Shaping an antibody to a DUF4160 protein

The site on this bacterial DUF4160 domain-containing protein poses a mixed chemical problem. A helix presents greasy and aromatic side chains, while the loops nearby offer acidic groups and exposed backbone. A binder has to cover the first kind of surface without leaving the second short of hydrogen-bond partners.

The target sequence is: MPKLFEYLGIIIMFYSNEHEPIHVHGKFQGMESKAELIIIDGKLVDILIKEVRGKRPLEPAKQKDFKEFVAAFSDQIIQRWIDYFVYHKSITCIHIEGRVKR

The starting antibody Fv is: VH: EVQLVQSGAEVKKPGESLKISCKGSGYSFKYFLIGWVRQMPGKGLEWMGMIFPNGGDTRYSPSFQGQVTISADKSITTAYLQWSSLKASDTAMYYCARIGIGGSSLIVDPWGQGTLVTVSS VL: DIVMTQTPLSSPVTLGQPASISCRSSQSLYTGRIGNQLSWLQQRPGQPPRLLIYKVSNRFSGVPDRFSGSGAGTDFTLKISRVEAEDVGVYYCMQLGFGPWTFGGGTKVEIK

Backbone model:
Amino acid sequence: MPKLFEYLGIIIMFYSNEHEPIHVHGKFQGMESKAELIIIDGKLVDILIKEVRGKRPLEPAKQKDFKEFVAAFSDQIIQRWIDYFVYHKSITCIHIEGRVKR
Amino acid sequence: EVQLVQSGAEVKKPGESLKISCKGSGYSFKYFLIGWVRQMPGKGLEWMGMIFPNGGDTRYSPSFQGQVTISADKSITTAYLQWSSLKASDTAMYYCARIGIGGSSLIVDPWGQGTLVTVSS
Amino acid sequence: DIVMTQTPLSSPVTLGQPASISCRSSQSLYTGRIGNQLSWLQQRPGQPPRLLIYKVSNRFSGVPDRFSGSGAGTDFTLKISRVEAEDVGVYYCMQLGFGPWTFGGGTKVEIK
Repeated sequence: MPKLFEYLGIIIMFYSNEHEPIHVHGKFQGMESKAELIIIDGKLVDILIKEVRGKRPLEPAKQKDFKEFVAAFSDQIIQRWIDYFVYHKSITCIHIEGRVKR
Repeated sequence: EVQLVQSGAEVKKPGESLKISCKGSGYSFKYFLIGWVRQMPGKGLEWMGMIFPNGGDTRYSPSFQGQVTISADKSITTAYLQWSSLKASDTAMYYCARIGIGGSSLIVDPWGQGTLVTVSS
Repeated sequence: DIVMTQTPLSSPVTLGQPASISCRSSQSLYTGRIGNQLSWLQQRPGQPPRLLIYKVSNRFSGVPDRFSGSGAGTDFTLKISRVEAEDVGVYYCMQLGFGPWTFGGGTKVEIK
């Protein structure tokens, strides 16, 4: 699956799972968590951080960084999901410099 | 609730231009695709193309490429289907439909009520 | 373009009896990215299409459980376990895995 972003050492990427809502994985030093984007009537209403089966979750500080990034970049994540899965475009990983604002 | 409301029926002559509309409500218009479907009288469904309003990107079925223009205006949550020069063979019912994402599933719901376009001399 | 072939073209059914509609694609609909994107639509007389089943077997919200979908690759089936009067209409399969997206030719379900 394509890498979308690199943020504070966290690799954010899509993961193909036909039974789950739109989500991204954050990977850091062998640890991994996922963020589910909860969209009701086309509006992002929540971001749920979940464990990945068989993976140690991100440490609390990195998990906070991951959730903050997904919240700040949710529009770009949704755009890239459509670009990749619907329009079949190639995805180029973007390295994000500095901390995102809340 | 999520709705797509299309503009009213049209009676036109060959060679005239036409722009029909599909107004979305009850959801974030920019996060979903809008597709257009033709149904000629007594016939099945034909996919014409789609737009993702967030970036404005369109895709057309090859048989409709160059024949119609699909566009959107996010400020009024509306998608459009447009002909520069209608033909009698354009007589059909035209539906818009929303394409959403549930996990890795593409979900085509809801559908507009349809716009009947009649093109005759 | 992927050609979607539906059979039968017409399915007259006694009320309360099952109906089965077949949809066959000219090539496999499986994609490793998003799986088999095959949907079933119902169009009642004089109405727009409505979604019944998405991604082969997932019943859309509000669709009665008498509707079920199955299949993979090139062969897909919609079943109505007990046909009711409100089920009269034309049923379409639609593939959304490969551009351009395409529909089957339709199957008319009617009461005999």

Every structure and binding outcome here comes from computational prediction, and none has been measured. Residues are numbered sequentially along each chain rather than by an antibody scheme. Each round compares a variant with the running best, which begins as the starting design.

Is there any binding penalty from heavy-chain F32L/F52S/R59G? Phe32 rests against target Asp41 and Gly42, Phe52 covers target Gln79 and Ile82, and Arg59 lies on target Tyr87 and hydrogen-bonds to its backbone. None is predicted, and no bonus either. The smaller residues give up most of those contacts, although Ser52 settles against Tyr87 and heavy-chain Arg98 gains a salt bridge to Asp41. Gains may offset losses, and the starting design stays.

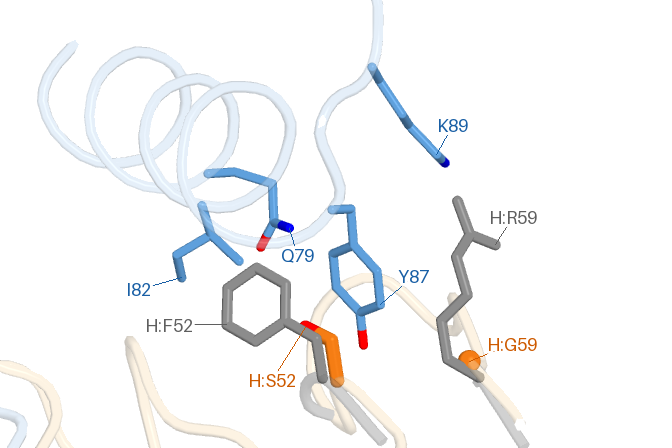
Heavy-chain F52S/R59G near target Gln79, Ile82 and Tyr87, with old side chains in gray, new ones in orange and target residues in blue. Here and below, any dashes link polar atoms that lie close in one sampled model; the text counts only contacts that most of the models share.

How does heavy-chain Y31P with light-chain G97M alter the interaction? Tyr31 contacts target Gly42, Asp75 and Ile78, with a hydrogen bond to Asp75, while Gly97 grazes target His88. The modelled strength is essentially unaltered, so neither replacement is kept. Both new residues make only glancing contact. Heavy-chain Phe32 now reaches target Ile39 and heavy-chain Asn54 bonds to Asp75, which may compensate for the missing ring.

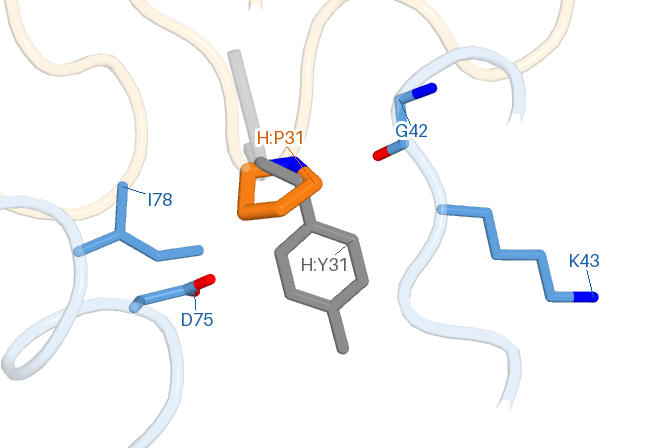
Heavy-chain Y31P near target Gly42, Asp75 and Ile78, with the old binder laid onto the new pose.

Does heavy-chain S105E make the antibody stick better? Ser105, in the third heavy-chain binding loop, has no stable contact with the target. Yes, predicted binding improves greatly, and this variant becomes the running best. Glu105 has no stable contact either. Among other shifts, heavy-chain Ser28 meets target Lys43, and heavy-chain Asp57 trades a salt bridge with target Lys89 for a hydrogen bond to target Gln79. An effect on loop shape is possible, but the contacts do not explain so large a gain.

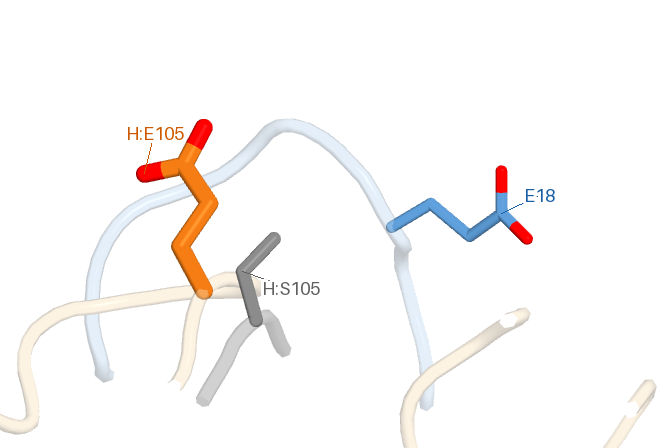
Heavy-chain S105E shown with target Glu18.

Can heavy-chain S104K be regarded as beneficial? Ser104 only skims the target loop from Asn17 to Glu20. No, it is computed to be inconsequential, and serine stays. The lysine hydrogen-bonds to the backbone of target Tyr15 and Asn17 and leans on target Trp81. The cost of immobilizing a flexible, charged side chain may cancel what those contacts provide.

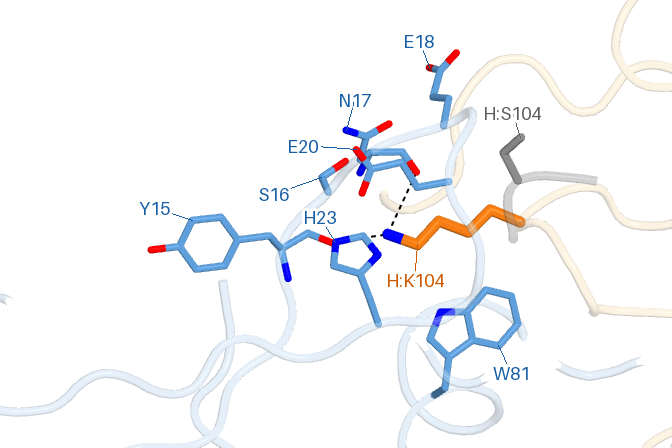
Heavy-chain S104K among target Tyr15, Asn17, Glu18 and Trp81.

Does light-chain R33W bind more poorly than the running best? Arg33 lies against target Tyr84 and Phe85 and hydrogen-bonds to the Tyr84 backbone. Yes, binding is predicted to weaken, so the replacement is dropped. Tryptophan touches target Ser16 and Phe85 but leaves Tyr84, and neighboring light-chain Ile34 loses its hold on Phe85. The bulky ring probably disturbs the way this loop sits on the helix.

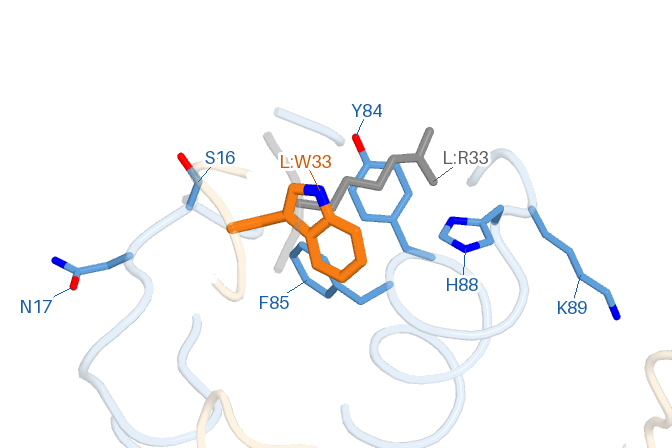
Light-chain R33W beside target Ser16, Tyr84 and Phe85.

Is there a penalty for heavy-chain F32V with light-chain I34L? Phe32 contacts target Asp41 and Gly42, and Ile34 sits against target Trp81 and Phe85. No, the prediction is a bonus, and both replacements join the running best. Leu34 keeps the same aromatic partners, while Val32 only brushes Gly42. Target Asp41 gains a backbone hydrogen bond with heavy-chain Ser28 and a salt bridge with heavy-chain Arg98. Removing the ring may open access to Asp41, though that salt bridge also appeared in the F32L round without a net gain. Neither replacement can be credited alone.

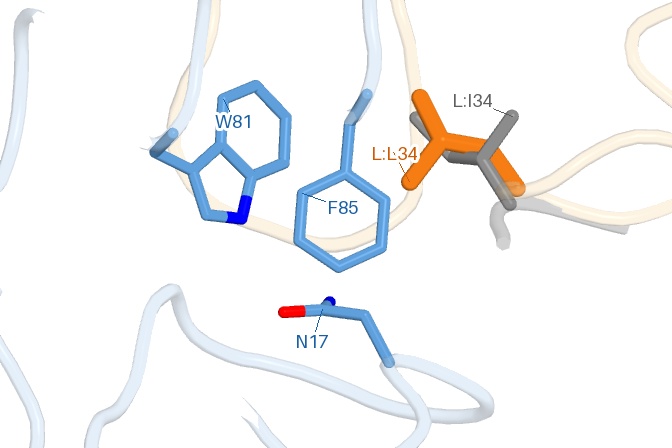
Light-chain I34L beside target Asn17, Trp81 and Phe85.

What does heavy-chain Y31N/R59F/L106M do to the interaction? Tyr31 now nestles among target Ile39, Gly42, Leu44, Asp75 and Ile78, Arg59 rests on target Tyr87, and Leu106 grazes target Val86. The predicted interaction is sharply diminished, and the set is discarded. Phe59 still meets Tyr87 and Met106 sits more firmly on Val86, but Asn31 loses Leu44 and Asp75. That loss is a plausible cause, with the caveat that the replacements came together and an earlier design tolerated proline at position 31.

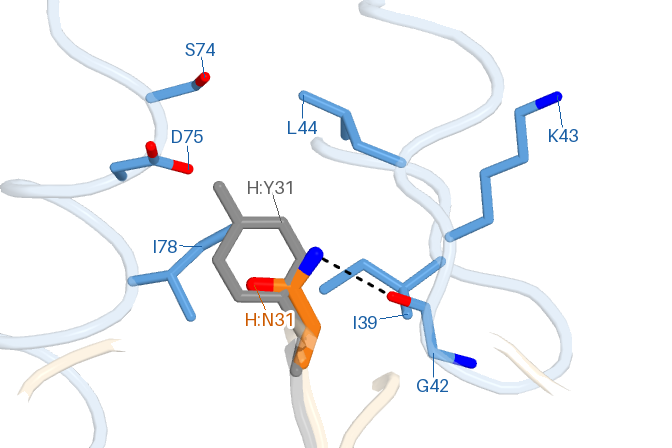
Heavy-chain Y31N among target Ile39, Gly42, Leu44, Asp75 and Ile78.

Does heavy-chain F52Y/D57T with light-chain G99N give a tighter grip? Phe52 covers target Gln79 and Ile82, Asp57 touches target Tyr87 and sits close to target Asp83, and Gly99 just reaches target His88. Yes, modelled binding improves, and all three are carried forward. Tyr52 preserves the ring contacts, Thr57 hydrogen-bonds to Gln79, and Asn99 bonds to the backbone of target Val86. Light-chain Tyr30 also engages target Glu18. Relief of repulsion between the two aspartates and the added hydrogen bonds may both contribute, but their shares cannot be separated.

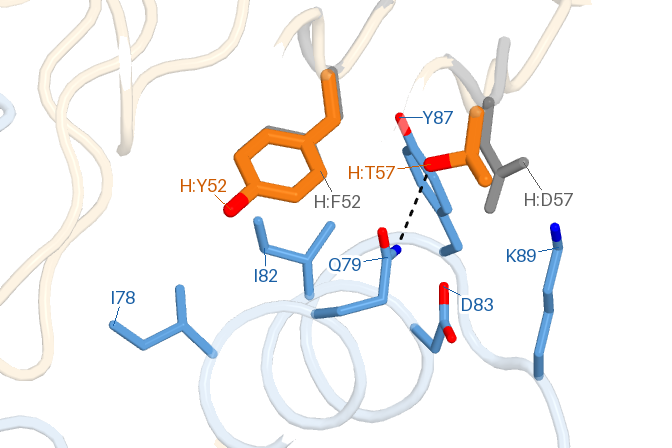
Heavy-chain F52Y/D57T near target Gln79, Ile82, Asp83 and Tyr87.

Is heavy-chain S28D with light-chain R33N beneficial? Ser28 contacts target Asp41, Gly42 and Lys43, while Arg33 engages target Asn17, Tyr84 and Phe85. No, the pair makes little predicted difference and is not kept. Asp28 loses the hydrogen bond to Gly42. Asn33 leaves Tyr84 but retains Asn17 and Phe85 and adds a backbone bond to target Glu18. The Tyr84 contact thus looks replaceable, which suggests that bulk was the trouble with tryptophan here.

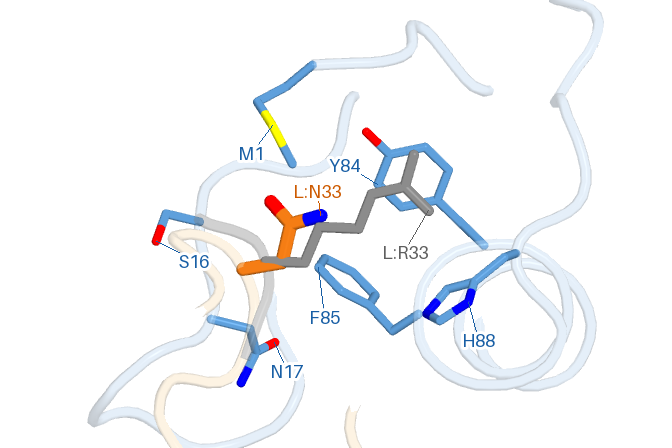
Light-chain R33N near target Asn17, Tyr84 and Phe85.

Is binding poorer with heavy-chain R98N and light-chain Y30H/G35K? Arg98 forms the salt bridge to target Asp41, Tyr30 hydrogen-bonds to target Glu18, and Gly35 lightly touches that same glutamate. No, computed binding is comparable, and the running best stands. Asn98 and His30 lose their partners, and Lys35 makes no firm contact with Glu18. The lost polar interactions may be worth little because water can substitute for them.

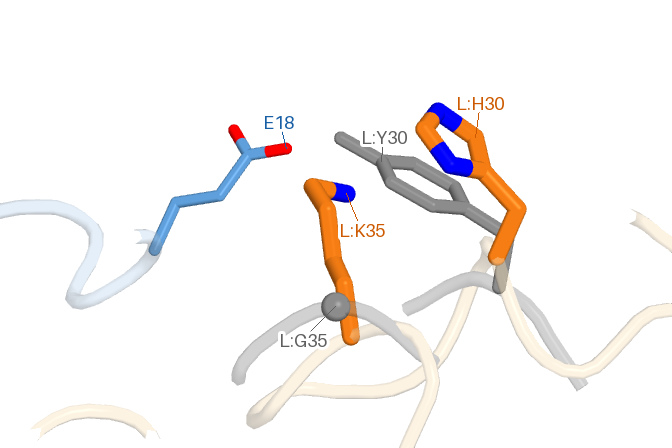
Light-chain Y30H/G35K shown with target Glu18.

Does heavy-chain Y52R/G103E with light-chain L34N carry a penalty? Tyr52 covers target Gln79 and Ile82, Gly103 skims a patch including target Glu20, Pro21 and Ile22, and Leu34 contacts target Asn17, Trp81 and Phe85. Yes, a large one is predicted, and the set is dropped. Arg52 gains a salt bridge to target Asp75, but heavy-chain Lys30 loses its own. Glu103 makes only faint contact, and heavy-chain Gly102 loses its backbone bond to Ile22. Asn34 bonds to the Phe85 backbone but leaves Asn17 and Trp81. An acid near Glu20 and reduced hydrophobic cover on Trp81 are both possible causes.

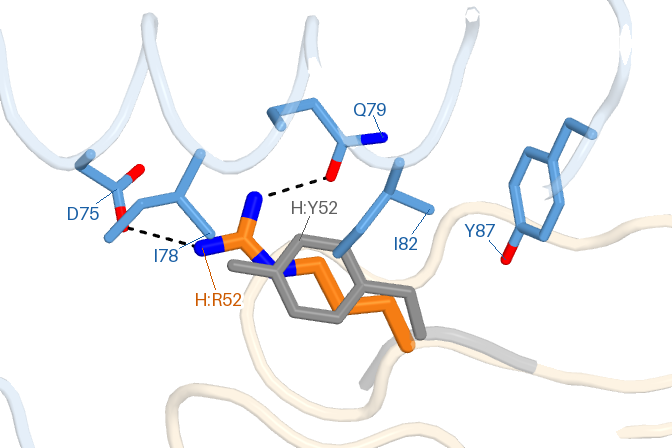
Heavy-chain Y52R near target Asp75, Gln79 and Ile82.

How does the interaction respond to heavy-chain T58Y with light-chain Y30D? Thr58 brushes target Tyr87 and Lys89, and Tyr30 lies against target Glu18 and bonds to it. Its predicted strength hardly changes, so neither is retained. Tyr58 remains at the fringe, and Asp30 has no lasting contact. Once again, the link from light-chain position 30 to Glu18 appears dispensable.

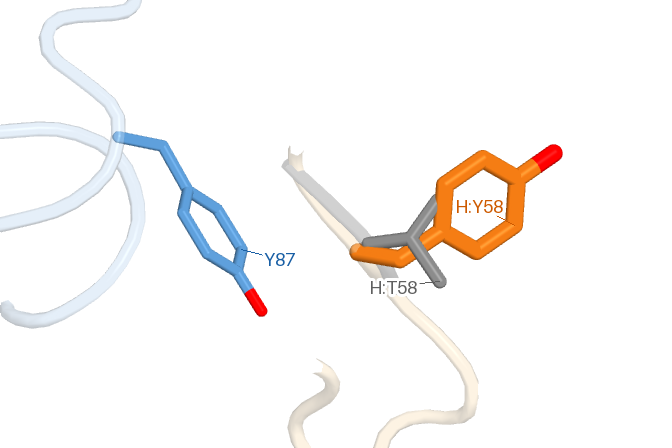
Heavy-chain T58Y shown with target Tyr87.

Does heavy-chain S28D alone help the antibody stick? Ser28 rests on target Gly42 and Lys43 and hydrogen-bonds to the backbone of target Asp41 and Gly42. No, expected binding stays roughly where it was, and serine remains. Aspartate gives up the bond to Gly42 but keeps the rest. The bond to Asp41 runs from backbone to backbone, which may explain why either side chain serves.

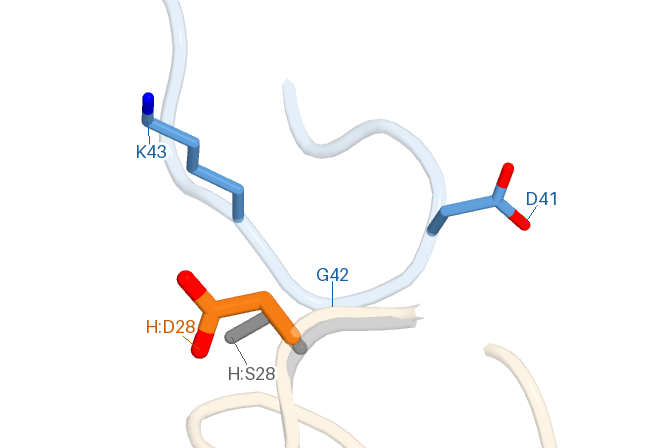
Heavy-chain S28D beside target Asp41, Gly42 and Lys43.

Can heavy-chain Y31K/N54Y/S104T be counted as a benefit? Tyr31 spans target Ile39, Gly42, Lys43, Leu44, Asp75 and Ile78. Asn54 grazes Asp75, and Ser104 engages target Glu18, His19 and Glu20. No, the combination is predicted to be highly detrimental and is set aside. Lys31 forms a salt bridge to Asp75, and Tyr54 hydrogen-bonds to the same residue. However, position 31 loses Lys43, Leu44 and its backbone bond to Gly42, heavy-chain Ser28 lets go of Asp41 and Gly42, and Thr104 loses the bond to Glu20. Extra attraction to Asp75 apparently cannot make up for loosening these loop contacts.

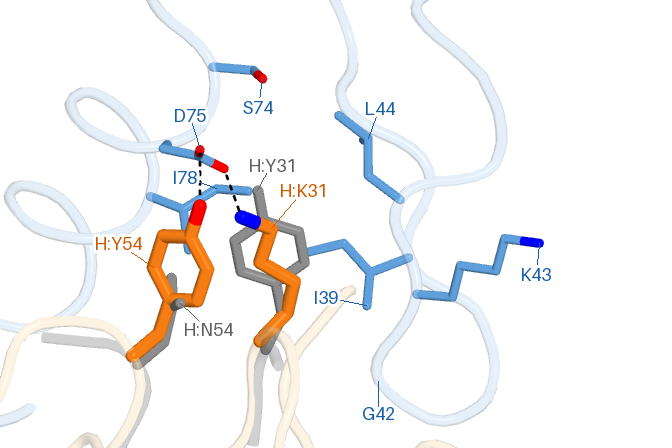
Heavy-chain Y31K/N54Y among target Ile39, Gly42, Leu44 and Asp75.

Is heavy-chain G103S a poorer binder than the running best? Gly103 lightly touches target Asn17, Glu20, Pro21, Ile22 and Trp81. No, the two are comparable in the model, and glycine stays. Serine makes the same light contacts, suggesting that there is room here for a small, neutral side chain.

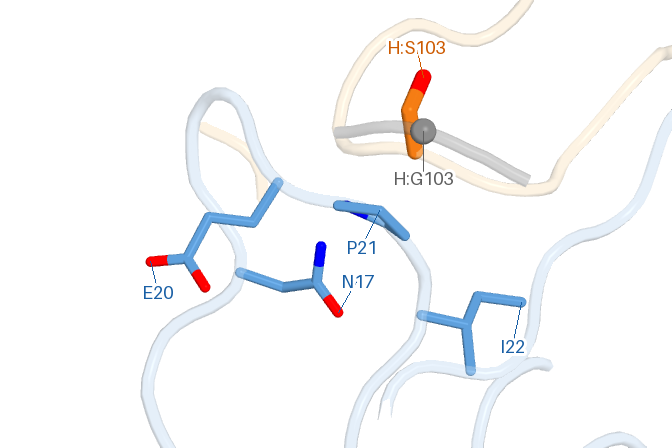
Heavy-chain G103S near target Asn17, Glu20, Pro21 and Ile22.

Is there a cost to heavy-chain G102I/G103A/S104T? Gly102 shares a backbone hydrogen bond with target Ile22, Gly103 skims the same target loop, and Ser104 bonds to the backbone of target Glu18 and Glu20. Yes, predicted binding falls, and the running best is unchanged. Ile102 has no stable contact, and the bonds to Ile22, Glu18 and Glu20 disappear as Ala103 and Thr104 settle on target His19. Replacing both glycines may deny the loop the shape it needs for backbone pairing.

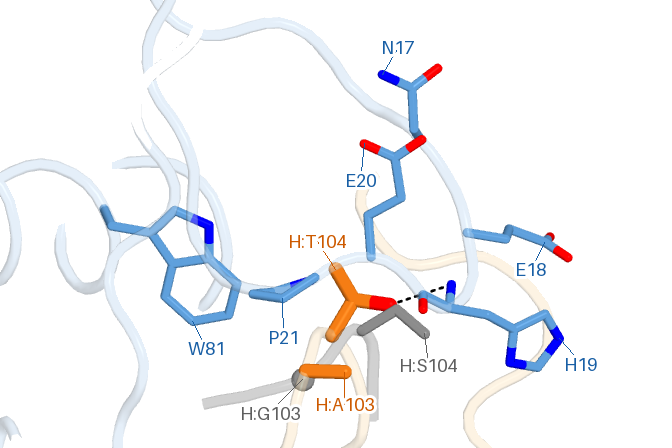
Heavy-chain G103A/S104T beside target Glu18, His19 and Glu20.

How does light-chain W101Y affect the interaction? Trp101 presses against target Val86. Computed binding is about the same, and tryptophan is kept. Tyrosine only grazes the valine, so close contact from this position seems not to be essential, at least while an aromatic ring remains.

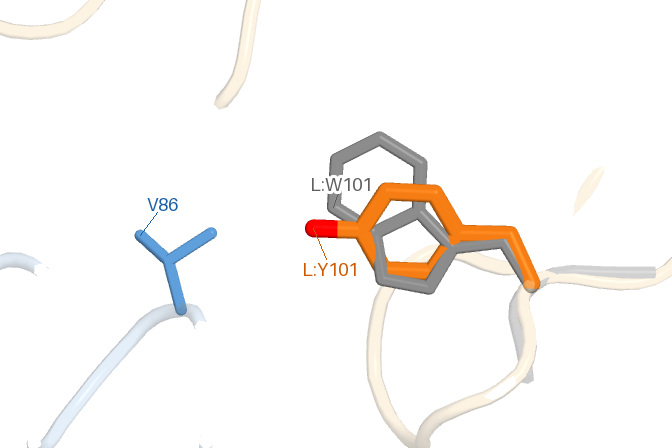
Light-chain W101Y shown with target Val86.

Does light-chain N99Y make the antibody hold on better? Asn99 hydrogen-bonds to the backbone of target Val86. No, predicted binding stays about level, and asparagine remains. Tyrosine loses that bond and brushes target His88, while the backbone of light-chain Gly97 gains a bond to His88, perhaps making an even trade.

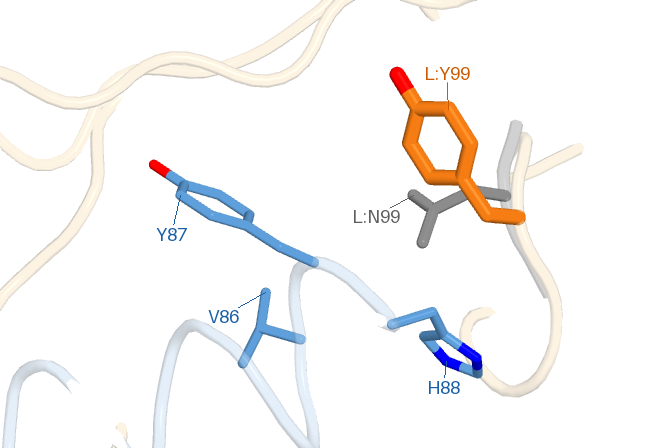
Light-chain N99Y near target Val86, Tyr87 and His88.

The best design overall carries heavy-chain F32V/F52Y/D57T/S105E and light-chain I34L/G99N, and it is predicted to bind far better than the start, with a confidently modelled interface.

Its sequence is: VH: EVQLVQSGAEVKKPGESLKISCKGSGYSFKYVLIGWVRQMPGKGLEWMGMIYPNGGTTRYSPSFQGQVTISADKSITTAYLQWSSLKASDTAMYYCARIGIGGSELIVDPWGQGTLVTVSS VL: DIVMTQTPLSSPVTLGQPASISCRSSQSLYTGRLGNQLSWLQQRPGQPPRLLIYKVSNRFSGVPDRFSGSGAGTDFTLKISRVEAEDVGVYYCMQLGFNPWTFGGGTKVEIK

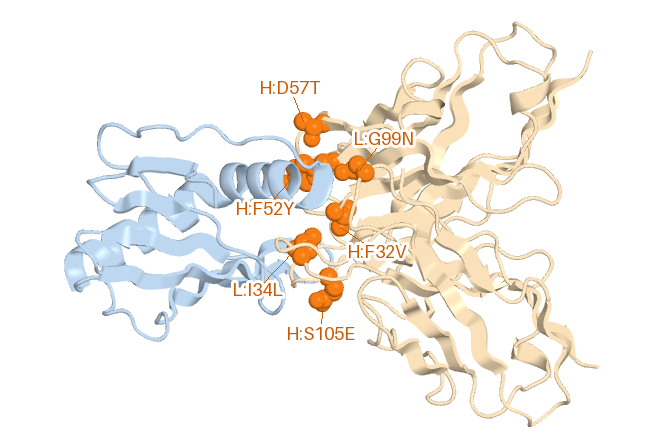
The whole final complex, with the target in pale blue, the binder in pale orange and side chains that differ from the start as orange spheres.

For this target, the predictions favor hydrophobic cover along the helix. Heavy-chain Leu33, Met50, Tyr52 and Ile101, together with light-chain Leu34, cover target Trp81, Ile82, Phe85, Val86 and Tyr87. Heavy-chain Tyr31 spans the gap between that helix and the target segment around Gly42, and tyrosine is the safest choice there, although it was never replaced alone. Small residues at heavy-chain positions 102 to 104 suit backbone pairing with the target loop from Glu18 to Ile22.

Around that core, the clearest single preference is glutamate at heavy-chain 105, despite its lack of a steady target contact. The other favored choices come in groups: valine at heavy-chain 32 with leucine at light-chain 34, and tyrosine at heavy-chain 52 with neutral threonine at heavy-chain 57 and hydrogen-bonding asparagine at light-chain 99. Heavy-chain positions 28, 58 and 98 and light-chain positions 30, 99 and 101 tolerate the alternatives tried.

The predictions argue against tryptophan at light-chain 33. Less directly, since the replacements came in sets, they argue against asparagine or lysine at heavy-chain 31, bulk at heavy-chain 102, an acid at heavy-chain 103 and a polar residue at light-chain 34. They favor preserving hydrophobic cover and backbone hydrogen bonds over adding a salt bridge at their expense.